Engineer: The target is the bacterial ribonuclease VapC: MIFLDTSAIYALADKADTNHMVAHNKFEEVLKSGETFLLHNYILLESAALLQARLGLPSALLFLKDAKSFEVEWVDLDLHEEAAKSLERIGKRGISLVDCTSFLVMRRKGVQEVLAFDPDFHDQGFTIY

The starting binder is this nanobody, numbered sequentially along its chain: QVQLVESGGGLVQAGDSLRLSCAASGRTDGIAEMGWFRQAPGKERERVASIISIGDYPDYADSVKGRFTISRDNAKRTLYLQMNTLKPEDTAVYYCAAQGMGSPYYWGQGTQVTVSS

Backbone model:
């Protein structure tokens, strides 16, 4: 099971993205291996908003429909509050609440690998897939 | 479960073109990949072309690159295979396939394509 970050979702959806080909090849490797992707509903929200703003509503709608093939962690109040505390503790402008939620979900699920183009996952002790 | 129905197969001459369609119905959400496979008599089923749902990215077997084009109509959940410059070795039953992450393929019933010289 590999965590899927917004940076990879965007790279997959935008053919003009510098990381498009790398994201595609890695997604295909996971698909062919029979592995699955894990994400949470804050990544769904962030990705849908970004796709709609950059690529248009049809792209966002397609993503939301096809994302049902992924395992989605639905953030409850306890996870949200823990993520908000982690955001305060880390205290870096470049690390978002979505990132902090991702770090917590990965740790709770025992998921070490992430498909992402954001170095903050490596800095937090995760392996970039 | 998703249901896949192929159409557009038939008998054609070498050099002709043919367009296959695959209509997806039932549970069509959660599809990560769709594709076309083919099986000639006495041979194993082989991938012809596929498309990953996120990003709409096509991939082709070497034997069909430049001749075949996979596409889909996302509104209708219909998958197409445009087959140009057909050769006798393209003769096979063509199957539409779909899968979600970590799941086996769902298969259509297949459509016969026969290319005569």
């Amino acid at each position: 099971m590999i965590f899927l970050d917004t940076s990879a979702i965007y790279a997959l959806a935008d053919k003009a993205d510098t990381n498009h080909m790398v994201a595609h090849n890695k997604f295909e490797e996971v698909l062919k291996s029979g592995e699955t992707f894990l994400l949470h509903n804050y990544i769904l929200l962030e990705s849908a908003a970004l796709l709609q703003a950059r690529l248009g509503l049809p792209s966002a709608l397609l993503f939301l429909k096809d994302a049902k093939s992924f395992e989605v962690e639905w953030v409850d109040l306890d996870l949200h509050e823990e993520a908000a505390k982690s955001l305060e503790r880390i205290g870096k402008r470049g690390i978002s609440l979505v990132d902090c939620t991702s770090f917590l979900v990965m740790r709770r699920k025992g998921v070490q690998e992430v498909l992402a183009f954001d170095p903050d996952f490596h800095d937090q002790g995760f392996t970039i897939y | 479960q998703v249901q896949l129905v192929e159409s557009g197969g038939g008998l054609v001459q070498a050099g002709d073109s043919l367009r296959l369609s695959c209509a997806a119905s039932g549970r069509t959400d959660g599809i990560a990949e769709m594709g076309w496979f083919r099986q000639a008599p006495g041979k194993e089923r082989e991938r012809v072309a596929s498309i990953i749902s996120i990003g709409d990215y096509p991939d082709y077997a070497d034997s069909v690159k430049g001749r075949f084009t996979i596409s889909r109509d996302n509104a209708k959940r219909t998958l197409y295979l445009q087959m140009n410059t057909l050769k006798p070795e393209d003769t096979a039953v063509y199957y539409c396939a779909a899968q979600g992450m970590g799941s086996p393929y769902y298969w259509g019933q297949g459509t016969q394509v026969t290319v005569s010289s």

Analyst: All structures and binding outcomes here are computed predictions, not measurements.

Engineer: The first trial changes the binder's isoleucine 54 to phenylalanine and methionine 101 to isoleucine. Ile54, in CDR2, rests against target Leu12 and Phe70. Met101, in CDR3, lies among target Phe27, Val30, Leu31, Thr36, Phe37, Ser69 and Phe70. Do these substitutions damage the interface?

Analyst: Yes, predicted binding suffers, and no reliable bound arrangement emerges. The ring may be too bulky, or branched isoleucine may fit the largely hydrophobic patch less well than flexible methionine. The effects cannot be separated.

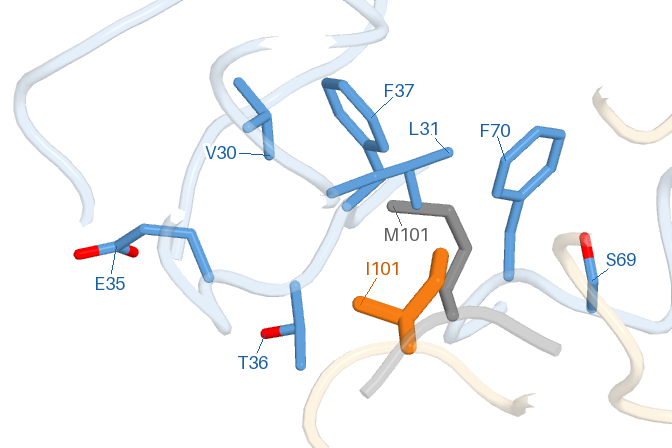
Methionine 101 to isoleucine, with the old side chain gray, the new one orange and target residues, including Leu31, Phe37 and Phe70, blue. These views use one predicted model apiece and draw its polar contacts as dashes; some don't hold up in repeat predictions, and the text doesn't count them.

Engineer: Binder Ile52, in CDR2, sits against His24, Phe27 and Glu28 on a target helix. Tell me plainly whether isoleucine 52 to tyrosine helps or harms.

Analyst: It harms predicted binding. The binder's placement becomes uncertain, perhaps because there is too little room against the helix for a large ring.

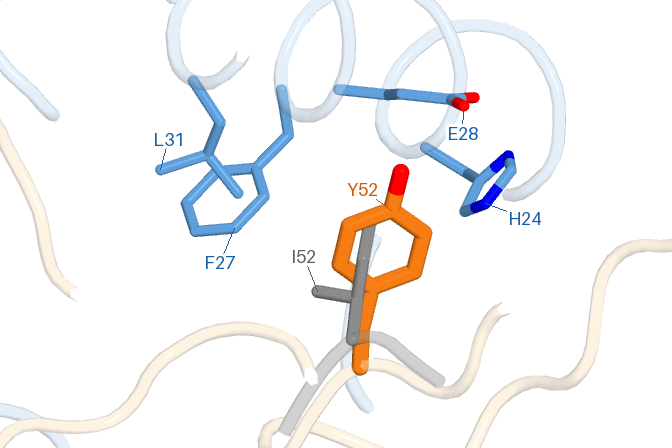
Isoleucine 52 to tyrosine, beside target His24, Phe27, Glu28 and Leu31.

Engineer: Binder Ile31, in CDR1, grazes target Asp66, while Ile54 meets target Leu12 and Phe70. Would isoleucine 31 to valine with isoleucine 54 to leucine count as affinity maturation?

Analyst: No, the pair erodes predicted affinity and leaves no dependable pose. Both substitutions stay hydrophobic, which suggests that shape matters at one or both positions.

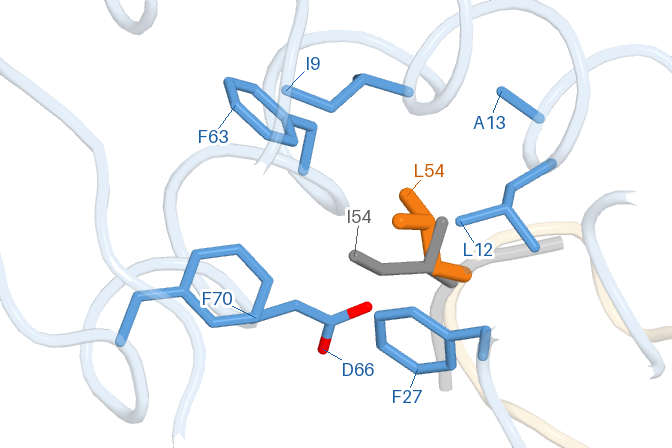
Isoleucine 54 to leucine, near target Leu12, Phe27, Phe63 and Phe70.

Engineer: Binder Glu33, in CDR1, leans on target Leu31, and Gly102, in CDR3, skims the target loop at Gly34, Glu35 and Thr36. With glutamate 33 to asparagine and glycine 102 to alanine, is the binder stronger or weaker?

Analyst: Stronger, by prediction, and this becomes the reference, the design that trials build on and are compared with. Both positions keep their contacts, while binder framework Arg77 loses its salt bridge to target Asp66, so the contacts do not explain the gain. Removing a negative charge near acidic target residues may help, but this trial isolates neither substitution.

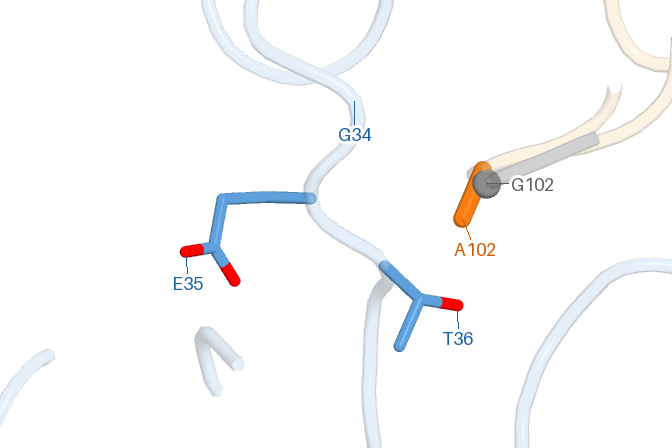
Glycine 102 to alanine, beside target Gly34, Glu35 and Thr36.

Engineer: In the binder's CDR2, Gly55 brushes target Leu12, Ala13 and Lys15, and Tyr57 lies against target His20 and His24. What happens to affinity with glycine 55 to leucine and tyrosine 57 to phenylalanine?

Analyst: Predicted affinity falls sharply, with no trustworthy placement. Leucine may crowd the target, or the lost tyrosine hydroxyl may matter.

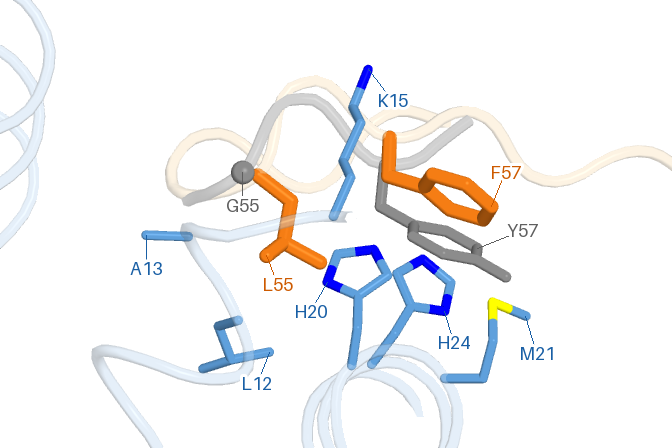
Glycine 55 to leucine and tyrosine 57 to phenylalanine, near target Leu12, Ala13, His20 and His24.

Engineer: Binder Ala32, in CDR1, touches target Phe27. How would you characterise the impact of alanine 32 to valine on the bound state?

Analyst: The modelled bound state is greatly stabilised, and Val32 joins the reference. It keeps target Phe27 and also reaches Asp66. Binder Ile54 gains a backbone hydrogen bond to target His24 and loses contact with Phe70. Valine's extra methyl groups probably fill spare room beside the Phe27 ring and shift how CDR2 settles.

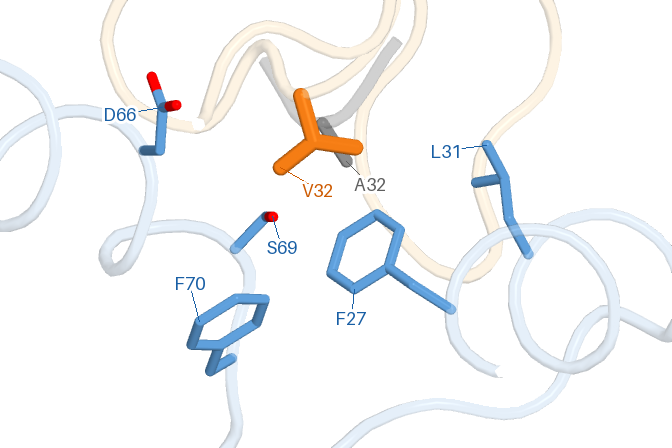
Alanine 32 to valine, among target Phe27, Leu31, Asp66 and Phe70.

Engineer: Binder Ser53, in CDR2, hydrogen-bonds to target Asp66. Can you tell me whether serine 53 to threonine damages the interface?

Analyst: No, binding is expected to hold. Threonine makes the same hydrogen bond, so the shared hydroxyl is probably what counts. The reference keeps serine.

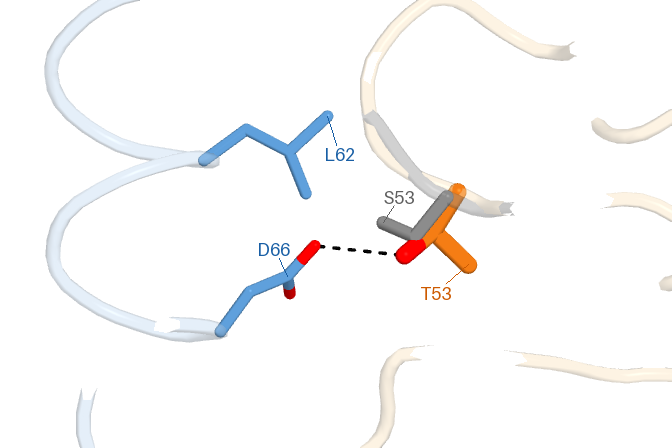
Serine 53 to threonine, beside target Leu62 and Asp66.

Engineer: The backbone of binder Gly30, in CDR1, hydrogen-bonds to the backbone of target Lys65, and another backbone hydrogen bond links it to target Ser69. Does glycine 30 to leucine help or harm?

Analyst: It harms predicted binding severely, and the complex is no longer well defined. Such a close backbone approach probably leaves little space for a side chain.

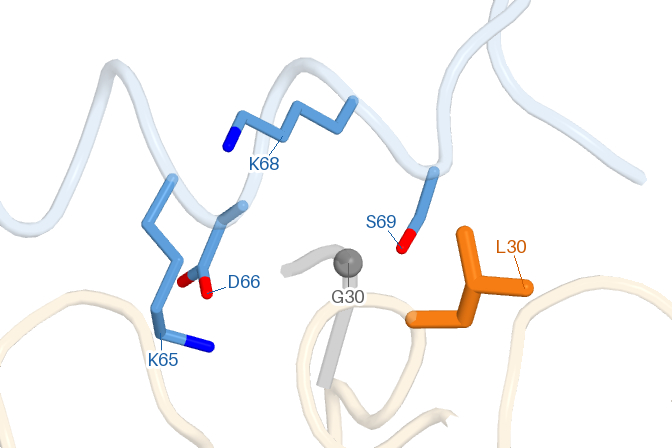
Glycine 30 to leucine, beside target Lys65, Asp66, Lys68 and Ser69.

Engineer: Binder Ser53 bonds to target Asp66, and Gly100, in CDR3, only just reaches target Leu31 and Ser69. Would serine 53 to valine with glycine 100 to aspartate mature affinity?

Analyst: No, computed affinity erodes badly, without a credible pose. Valine lacks the hydroxyl that serine and threonine offer Asp66, while aspartate may push a charge against hydrophobic Leu31. Either could be responsible.

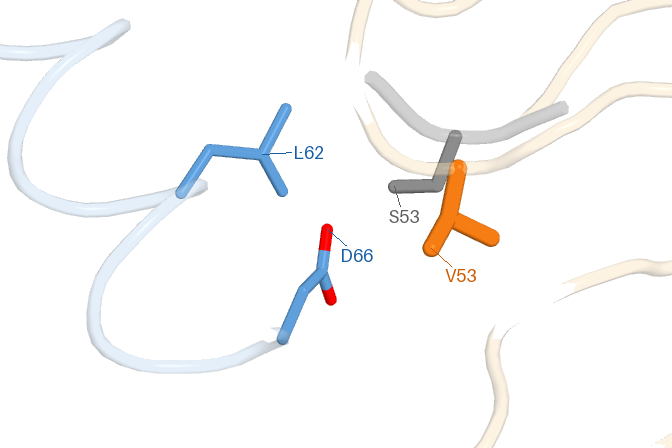
Serine 53 to valine, beside target Leu62 and Asp66.

Engineer: Binder Gly55 now lightly contacts target Leu12, Ala13, Lys15, His20 and His24. Would glycine 55 to leucine alone give a stronger or weaker binder?

Analyst: Much weaker, by prediction, with no settled placement. Leucine is enough for a large loss, so the earlier pairing says little about phenylalanine at binder position 57. The loop may need glycine's small size or its backbone freedom.

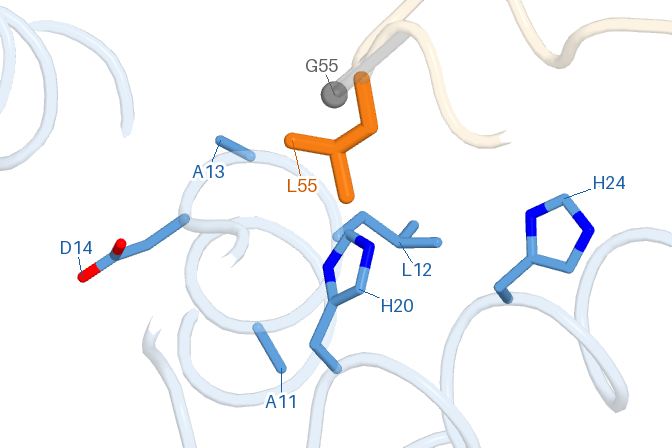
Glycine 55 to leucine, near target Leu12, Ala13, His20 and His24.

Engineer: Binder Asn33 rests on target Leu31. What happens to affinity when asparagine 33 to glutamate restores the starting residue?

Analyst: Predicted affinity falls. Glu33 still touches Leu31 but sits close to target Glu28. Binder Ile52 loses contact with Glu28, while binder Val32 gains contact with Leu31. Repulsion between the glutamates is a plausible cause. This supports Asn33 in its own right, although the contribution of binder Ala102 stays unknown.

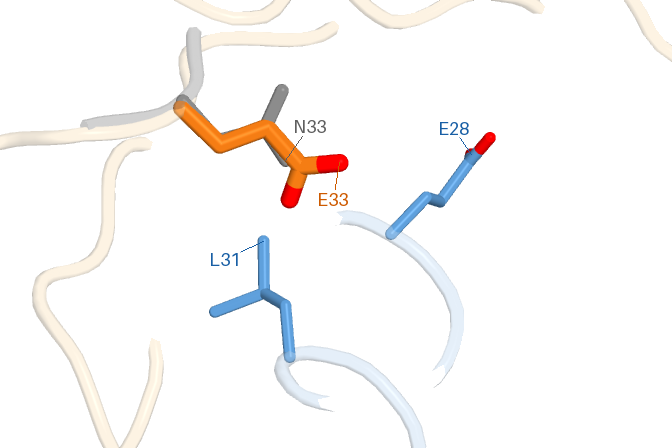
Asparagine 33 to glutamate, beside target Glu28 and Leu31.

Engineer: Binder Ile31 makes glancing contact with target Asp66, and Tyr57 lies against target His20 and His24. How do isoleucine 31 to asparagine and tyrosine 57 to glycine affect the bound state?

Analyst: The modelled bound state is strongly destabilised, and its geometry is uncertain. Removing the ring probably sacrifices packing against the histidines, though a polar residue at binder position 31 could also unsettle CDR1.

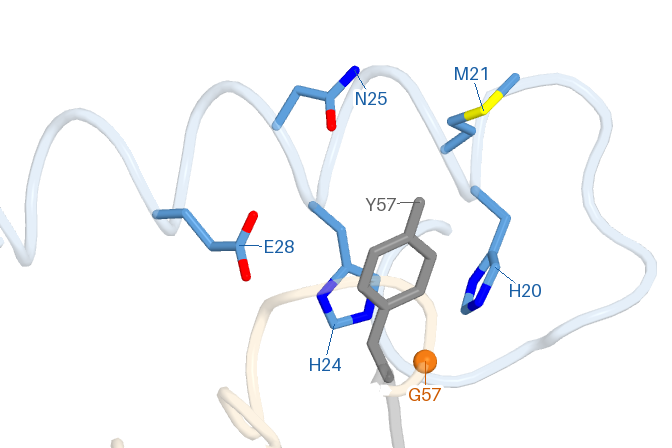
Tyrosine 57 to glycine, laid onto the reference pose near target His20, Met21 and His24.

Engineer: Binder Gly55 skims target Leu12, Ala13, Lys15, His20 and His24, and its neighbour Asp56 grazes target Lys15. Do glycine 55 to leucine and aspartate 56 to serine damage the interface?

Analyst: Yes, predicted binding suffers heavily, and no convincing complex appears. Leucine alone also gives a large loss, so serine apparently offers no rescue. Its own effect is unclear.

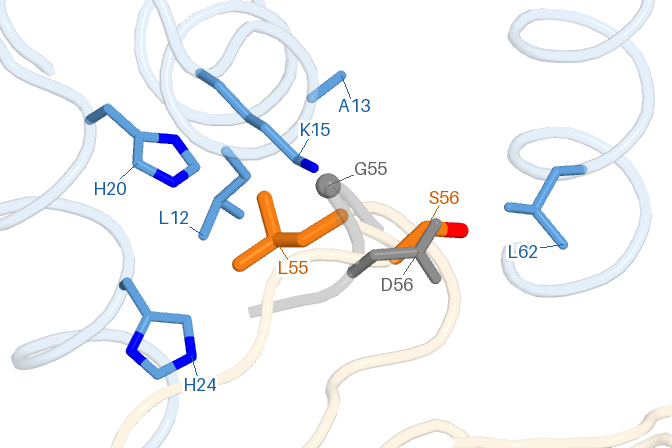
Glycine 55 to leucine and aspartate 56 to serine, near target Leu12, Ala13, Lys15 and His20.

Engineer: Binder Ile52 lies against target His24, Phe27 and Glu28. Binder Ile54 meets target Leu12 and Ala13, with a backbone hydrogen bond to His24. Plainly, do isoleucine 52 to asparagine and isoleucine 54 to threonine help or harm?

Analyst: They harm predicted binding greatly, leaving no reliable contacts to inspect. Both put polar groups where hydrocarbon meets the target, which probably weakens hydrophobic packing.

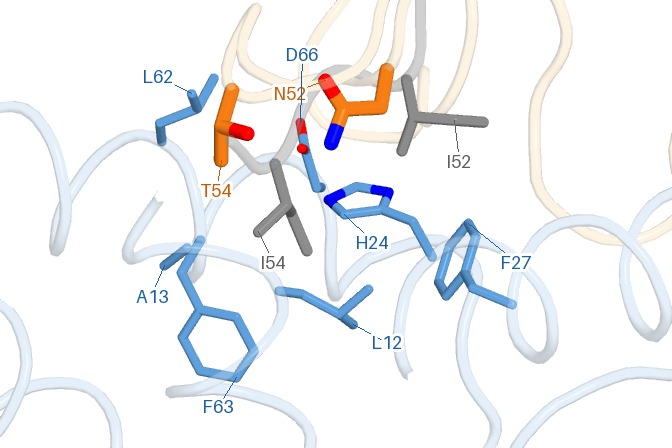
Isoleucine 52 to asparagine and isoleucine 54 to threonine, laid onto the reference pose near target Leu12, Ala13, His24 and Phe27.

Engineer: Would isoleucine 52 to asparagine alone, at that same binder contact with target His24, Phe27 and Glu28, be affinity-maturing?

Analyst: No, it erodes predicted affinity steeply, and the pose is unresolved. Since tyrosine also loses here, the site seems to favor a moderately sized aliphatic side chain.

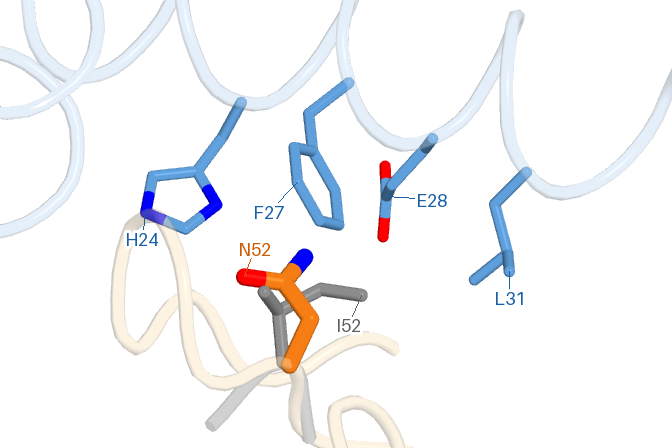
Isoleucine 52 to asparagine, laid onto the reference pose beside target His24, Phe27 and Glu28.

Engineer: Take binder Gly55, with its light contacts to target Leu12, Ala13, Lys15, His20 and His24. Does glycine 55 to valine make the binder stronger or weaker?

Analyst: Far weaker in the prediction, with no clear docking position. Even a side chain smaller than leucine fares poorly, consistent with a tight space or a turn that needs glycine.

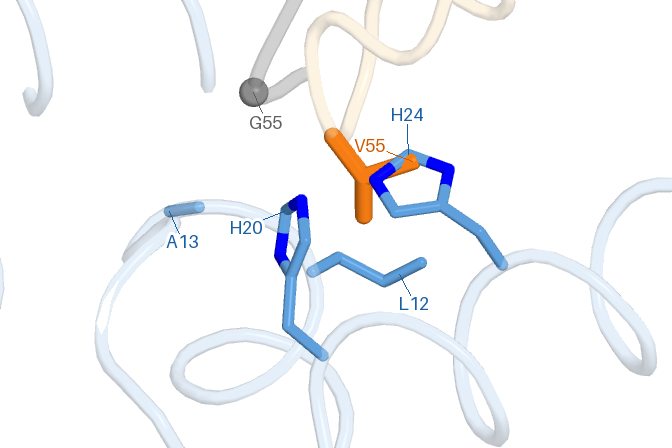
Glycine 55 to valine, laid onto the reference pose near target Leu12, Ala13, His20 and His24.

Engineer: Binder Gly30 has backbone hydrogen bonds with target Lys65 and Ser69, while Ile54 touches target Leu12 and Ala13 and bonds to His24. What happens to affinity with glycine 30 to glutamate and isoleucine 54 to serine?

Analyst: Computed affinity drops sharply, and the binder cannot be placed with confidence. Glutamate may obstruct the close backbone approach, and serine may give up hydrophobic packing. Neither effect is isolated.

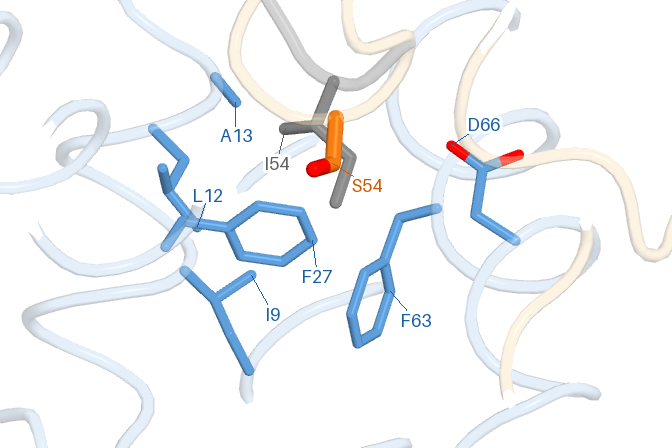
Isoleucine 54 to serine, laid onto the reference pose near target Leu12, Ala13, Phe27 and Phe63.

Engineer: Which design comes out best overall?

Analyst: The reference carrying alanine 32 to valine, glutamate 33 to asparagine and glycine 102 to alanine. Its predicted binding is far better than that of the starting binder, with moderate confidence in the modelled interface.

Its sequence is: QVQLVESGGGLVQAGDSLRLSCAASGRTDGIVNMGWFRQAPGKERERVASIISIGDYPDYADSVKGRFTISRDNAKRTLYLQMNTLKPEDTAVYYCAAQGMASPYYWGQGTQVTVSS

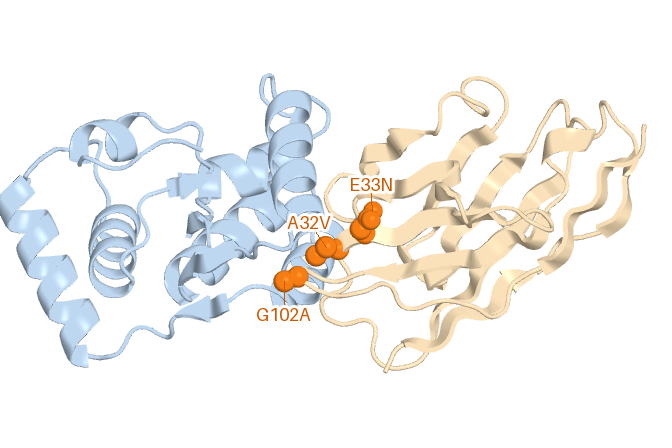
The whole final complex, with the target pale blue, the binder pale orange and the side chains that differ from the start as orange spheres.

Engineer: What does this target want from a binder?

Analyst: The predictions favor closely fitted hydrophobic side chains against the target's helices. Binder Val32, Ile52 and Met101 gather around target Phe27, Ile54 covers target Leu12 and Ala13, and Tyr57 lays its ring against target His20 and His24. The evidence is clearest for Val32 and Ile52, because the others change only in pairs.

Around that core, they favor neutral asparagine at binder position 33, near target Glu28, and serine or threonine at 53 to offer target Asp66 a hydroxyl. The model also retains a hydrogen bond from binder Thr28 to target Lys65, a salt bridge from binder Asp29 to target Lys68, and binder Gln99 against target Leu31, though no trial tests these.

Finally, the predictions favor keeping glycine at binder positions 30 and 55. They argue against bulky side chains there, a negative charge at 33, and a large ring or a polar side chain at 52.